Designing a nanobody against a DUF493 protein

The target is a DUF493 domain-containing protein from Succinivibrionaceae.

Target sequence: MTTIFEDNKQDKNQPGFKDLMQFPAVVDFRIIIDALEEDGLNKLKAEMNKLTNGQCMEVKGEPRVSSNGKYVSYTLPARVGSAELLKSVYKAVGALPFVKHIL

Starting nanobody, numbered sequentially rather than by an antibody scheme: QVQLVESGGGLVQAGGSLRLSCAASESLSSILLMGWFRQAPGPEREFVATIVPRAGSTYYRNSVKGRFTISRDNAKNTVYLQMNNMKPEDTAVYYCAALAPDYDDPPELKDYWGQGTQVTVSS

Backbone model:
Amino acid sequence: MTTIFEDNKQDKNQPGFKDLMQFPAVVDFRIIIDALEEDGLNKLKAEMNKLTNGQCMEVKGEPRVSSNGKYVSYTLPARVGSAELLKSVYKAVGALPFVKHIL
Amino acid sequence: QVQLVESGGGLVQAGGSLRLSCAASESLSSILLMGWFRQAPGPEREFVATIVPRAGSTYYRNSVKGRFTISRDNAKNTVYLQMNNMKPEDTAVYYCAALAPDYDDPPELKDYWGQGTQVTVSS
């Protein structure tokens, strides 16, 4: 039986972007959803507000519709209080059935 | 997976200039943050400069402000670091980095790193 723990060495001195970001931060999330989803933007805002404890802001700029009309792209700003929450937004929003991409 | 390829490193005399390039395998619009880190022998890797590719806003380590400029070319999916008035303390391996989601289901936000390019400043 091979070990299920691959490496216990840690890179103690290798900072990344999580160490640079200062929180709270407003992030402009770009989210592409099925254009035919009934009430899709409001469903998206509701999920974002649930994740961010009411810190989702109004859509920024004009929505962009794909050339074939199947998808719509929104820029949805939200204040996030931590790197952990930022990562959770990507995972939770990206898992919604009507969401094609979160960028 | 975002892949990053650095170029432009080399040997330069103090007071000289170099321009680093980092080509991304994906549109810069898919990247939340992009930037440069460096690591000299011994000390930990340190932040140099970052850019928000969608907005163009930038942030710099204090010791490089006024000497280094980060910029982007969205059409080429490339970020640049123009390094002017270089000093021996700028000697390091420079790493391009990006913060971007992966393609897993569900997606995860991850750091992506280039292989690094050596910059050596001689006196």

All structures and binding changes here are computational predictions, not experimental observations.

Round 1 applies S29K+T50S+P101K to the starting binder, the initial reference, and is computed to be strongly unfavorable. Binder P101, in CDR3, originally rests against target Y90 and L103, while the other two positions make only marginal contact. Lysine may be too polar for that hydrophobic patch, but the variant cannot be placed reliably on the target, so its contacts are unknown.

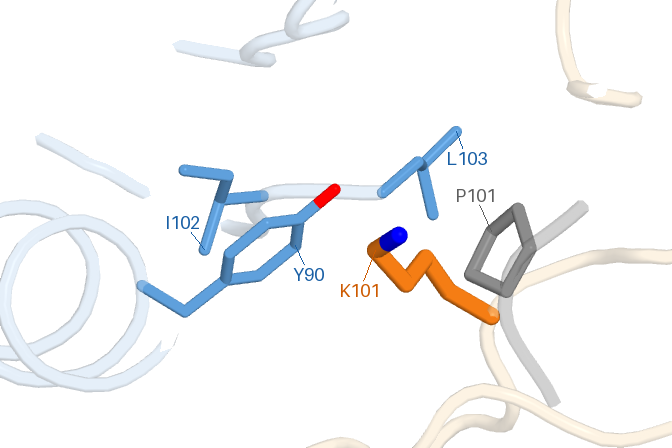
P101K near target Y90, I102 and L103, with the old side chain gray, the new one orange and target residues blue. Here and below, any dashes link polar atoms that lie close in one sampled model; some don't hold up in repeat predictions, and the text doesn't count them.

Round 2 tries K110V+D111A, and the modelled interaction gets weaker. Binder position 110 has no stable partner with either side chain. D111 grazes target G16 and F17, whereas alanine grazes L20. The binder shifts, and its L33 and F37 lose target F17, suggesting an indirect cost. The reference stays.

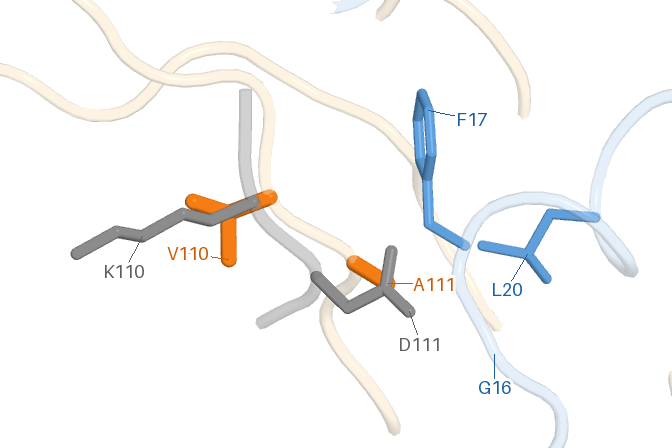
K110V+D111A with target G16, F17 and L20.

In round 3, S29Y+L32Y+L109P is expected to reduce affinity sharply. In the reference, binder L32 meets target V27 and L86, and binder L109 lies against the helical L86, K87 and Y90. Tyrosine could crowd this surface and proline could distort CDR3, but no dependable complex emerges to distinguish these possibilities.

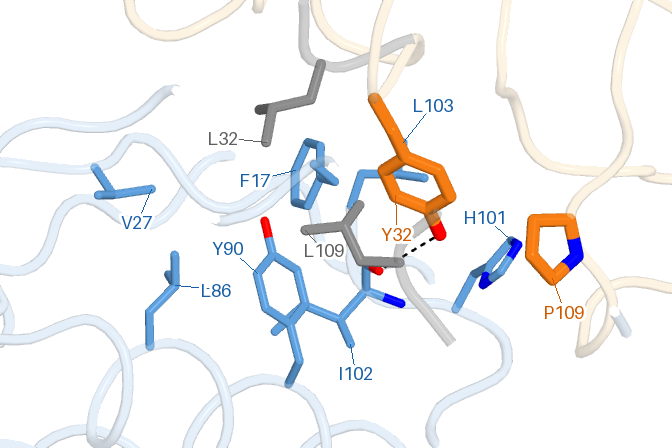
L32Y+L109P among target residues including V27, L86 and Y90.

Round 4 introduces L32I+L99M+D111E, with essentially no change in predicted affinity. The binder's new glutamate hydrogen-bonds to the backbone of target F17 and K18, its methionine reaches A83 and K87 as well as F17, and its isoleucine trades V27 for Y90. However, the pose moves, and binder P101 loses target Y90 and L103. Gains and losses appear to cancel, and the changes are not kept.

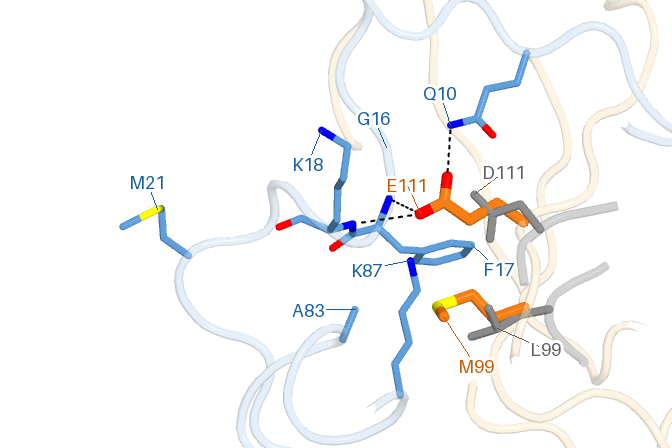
L99M+D111E with target F17, K18, A83 and K87.

With L99W+P106Y+L109W in round 5, the modelled interaction gets much weaker. Beforehand, binder L99 contacts target F17, P106 contacts target K91, and L109 covers target L86, K87 and Y90. Three large aromatic side chains may exceed the available space, although the variant has no credible bound arrangement to inspect.

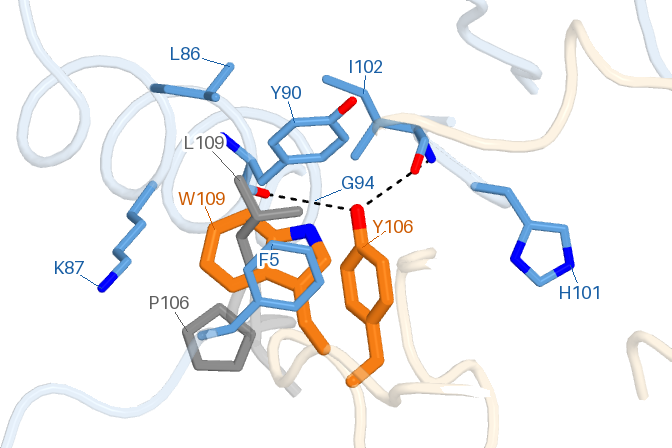
P106Y+L109W near target L86, K87, Y90 and G94.

Round 6, T50F+R54W+L109M, is computed to be highly unfavorable. Binder R54, in CDR2, had hydrogen-bonded to the backbone of target D28 and L103, despite lying near the positive target R30. Tryptophan removes that repulsion but cannot reproduce arginine's array of donors. This is only one possible cause, since the other changes come with it and the new placement is uncertain.

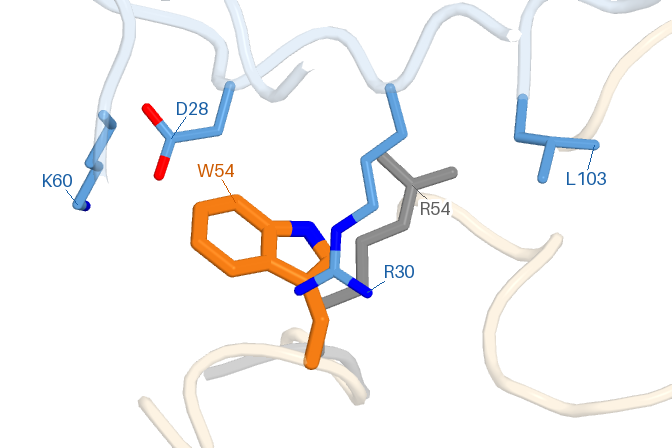
R54W laid onto the reference pose, with target D28, R30, K60 and L103.

Round 7 brings V52L+P107G, which is expected to enhance affinity greatly. Binder V52 had no persistent contact, while the longer leucine reaches target M21, a suitable nonpolar partner. Binder P107 had rested on target G94, and glycine instead skims Y90 and K91, perhaps letting CDR3 relax. As the binder repositions, its L32 gains target Y90, its L33 gains L20, and its framework F37 exchanges G16 and F17 for I4. Neither change can be credited alone, and both enter the new reference.

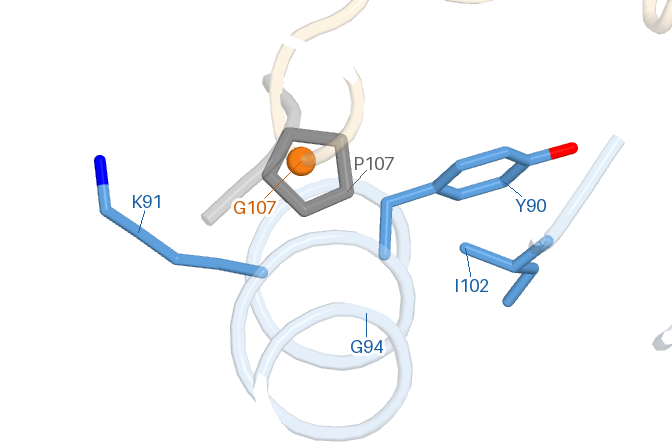
P107G beside target Y90, K91, G94 and I102.

In round 8, L32V+T50M+L109P makes the modelled interaction far weaker. In the new reference, binder T50 touches target L20 and hydrogen-bonds to its backbone, a bond that a methionine side chain cannot supply. Valine and proline may also withdraw the binder's hydrophobic cover from target Y90. The variant yields no trustworthy structure to confirm either idea.

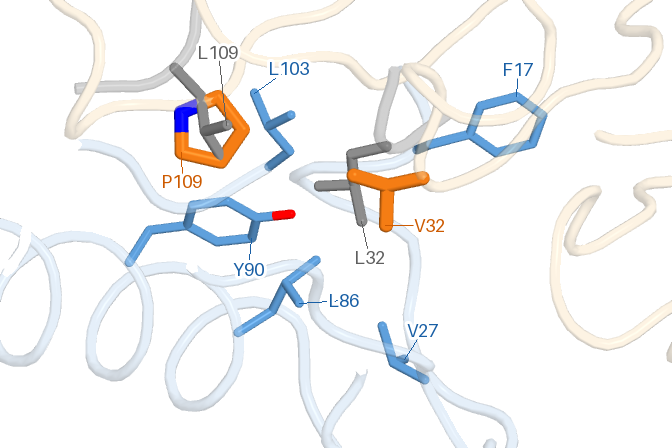
L32V+L109P with target V27, L86 and Y90.

Round 9 tests S29N+L99I+L109I and is computed to be unfavorable. Binder N29 only brushes target R30, I99 keeps target F17 but swaps F5 for L20, and I109 adds target F17, L86 and K87 to Y90. Yet the binder moves, separating its L32, F37 and F47 from target Y90, I4 and L20, respectively. Broader local packing apparently fails to repay those losses.

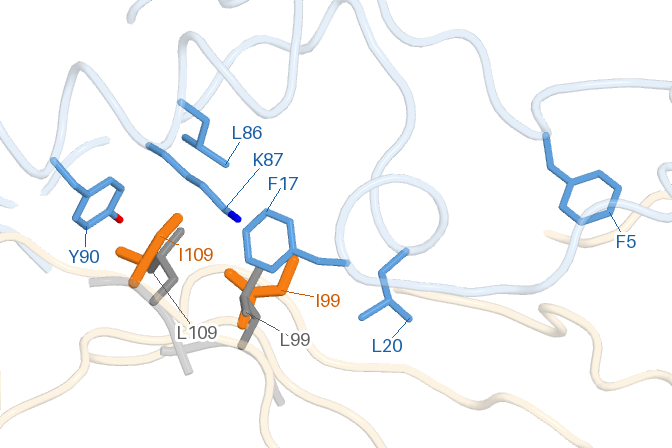
L99I+L109I with target F5, F17, L20, L86, K87 and Y90.

For Y59V+G107A+L109N in round 10, a large reduction in affinity is expected. Binder Y59 had spanned target L20, M21 and Q22, a stretch that valine is probably too small to cover. Asparagine also puts a polar group where leucine met target Y90, and alanine restricts the CDR3 backbone. With the variant's position unresolved, any of these could contribute.

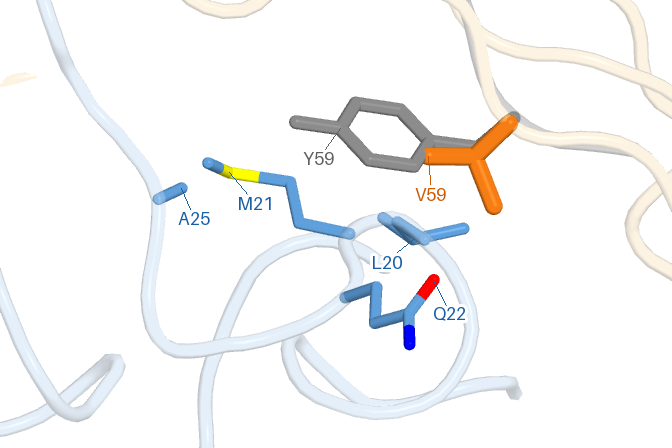
Y59V laid onto the reference pose, with target L20, M21, Q22 and A25.

Round 11 makes L52F+L109M, and the modelled interaction gets much weaker. Both binder positions keep their target partners, M21 and Y90, so these contacts do not explain the result. The pose changes, however: binder S29 gains a hydrogen bond to target R30, while binder L32, L33 and F37 lose the contacts acquired in round 7. Side-chain shape may matter here as much as hydrophobicity.

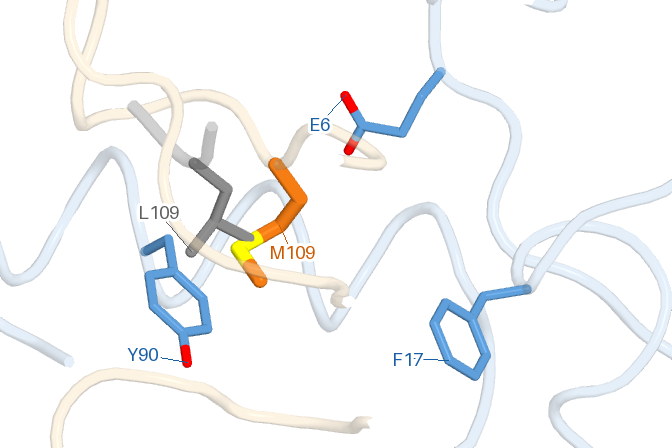
L109M with target E6, F17 and Y90.

L33Y+L109W+D111L, in round 12, is computed to be very unfavorable. Binder L33 had nestled among target F5, L20 and M21, where a tyrosine ring and hydroxyl may fit poorly. Binder D111 had adjoined target T3 and F5, and tryptophan adds bulk at the position facing target Y90. No reliable binding mode is found.

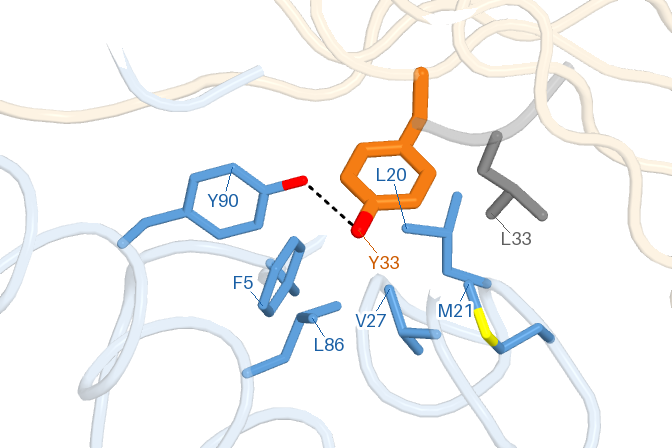
L33Y among target residues including F5, L20 and M21.

Round 13 combines S29K+T50E+L109Y and is expected to reduce affinity severely. In the reference geometry, the binder's lysine would approach the like-charged target R30, and its glutamate would replace a hydrogen-bonding hydroxyl with a charge beside target L20. Both are plausible penalties, though the variant's own geometry is too uncertain to interpret.

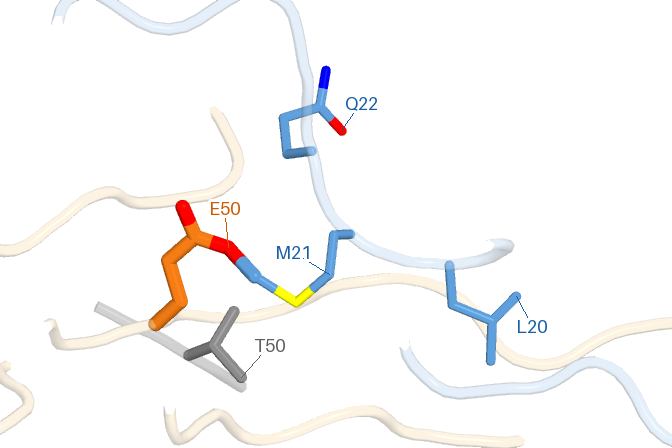
T50E near target L20, M21 and Q22.

In round 14, S29P+L52G leaves the modelled interaction far weaker. Glycine deletes the binder side chain that reached target M21, while proline may constrain CDR1 near target R30 and L103. No convincing complex results. The outcome fits a useful role for binder L52 without isolating it.

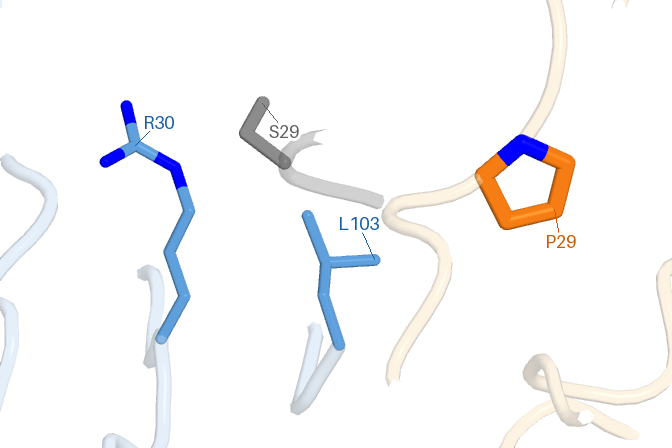
S29P laid onto the reference pose, with target R30 and L103.

Round 15 tries S29R+P101S, which is computed to be roughly neutral. Binder R29 hydrogen-bonds to target Y90 and the I102 backbone and lies against L103, so a positive charge can be accommodated here. Meanwhile, binder position 101 gives up target L103 for a faint contact with Y90, and the shifted binder's L32 loses target L86. These effects may offset each other, and the round 7 design remains the reference.

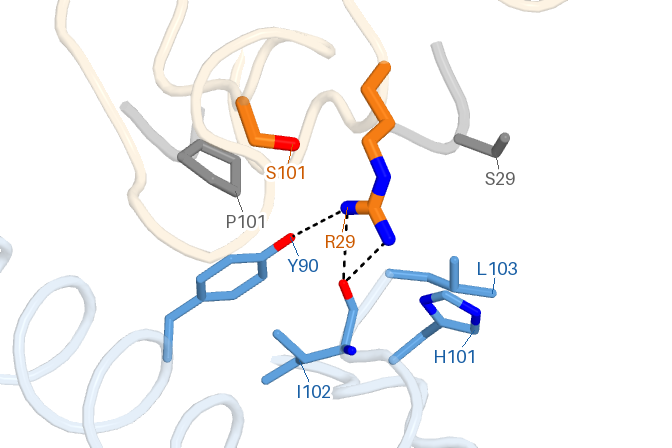
S29R+P101S with target Y90, H101, I102 and L103, the old binder laid onto the new pose.

With S29E+S30N+D105R in round 16, the modelled interaction gets stronger. Where serine made little contact, binder E29 forms salt bridges with target R30 and R64, and binder N30 now settles against target L103. Binder position 105 has no lasting contact before or after. Elsewhere, binder Y103 gains target H101 and L103, while its L32 loses L86 and its L33 loses L20. Charge pairing is a likely contributor, though it is not tested alone. All three changes are kept.

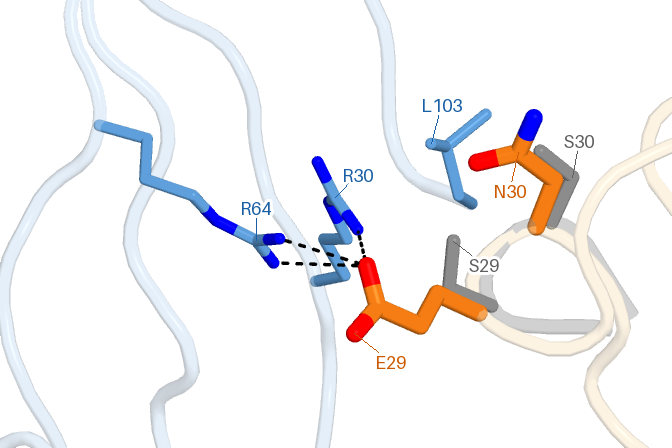
S29E+S30N with target R30, R64 and L103.

The best design overall carries S29E+S30N+V52L+D105R+P107G and is predicted to bind far more strongly than the starting nanobody, with a confidently modelled interface.

Final sequence: QVQLVESGGGLVQAGGSLRLSCAASESLENILLMGWFRQAPGPEREFVATILPRAGSTYYRNSVKGRFTISRDNAKNTVYLQMNNMKPEDTAVYYCAALAPDYDRPGELKDYWGQGTQVTVSS

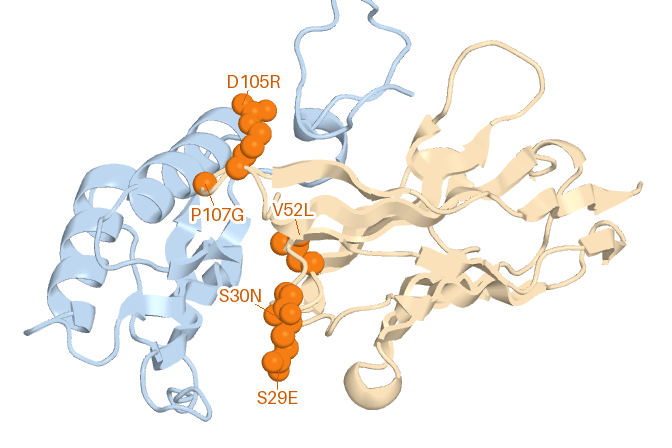
The final complex, with the target pale blue, the binder pale orange and side chains that differ from the start as orange spheres.

The predictions favor a binder that covers the target's hydrophobic surfaces with closely fitted side chains. Binder F37, F47, L52 and Y59 gather around target L20 and M21, L99 meets target F5 and F17, and W113 meets target M1 and I4. Leucines at binder positions 32 and 109 suit target Y90, while binder N30, P101 and Y103 surround target L103.

Polar partners complete the modelled interface: acidic binder E29 for target R30 and R64, E108 for target K91, and D111 for target T3. Binder T50 and R54 hydrogen-bond to the target backbone, as does the backbone of the flexible G107.

The predictions disfavor combinations that put larger aromatic residues in place of the binder's interface leucines, remove the hydrogen-bonding groups of T50 or R54, or shrink L52 or Y59. Every variant replacing L109 also fares worse. Because these changes always come with others, the cautions apply most firmly to the combinations tried, and any new contact is best weighed against those lost when the binder shifts.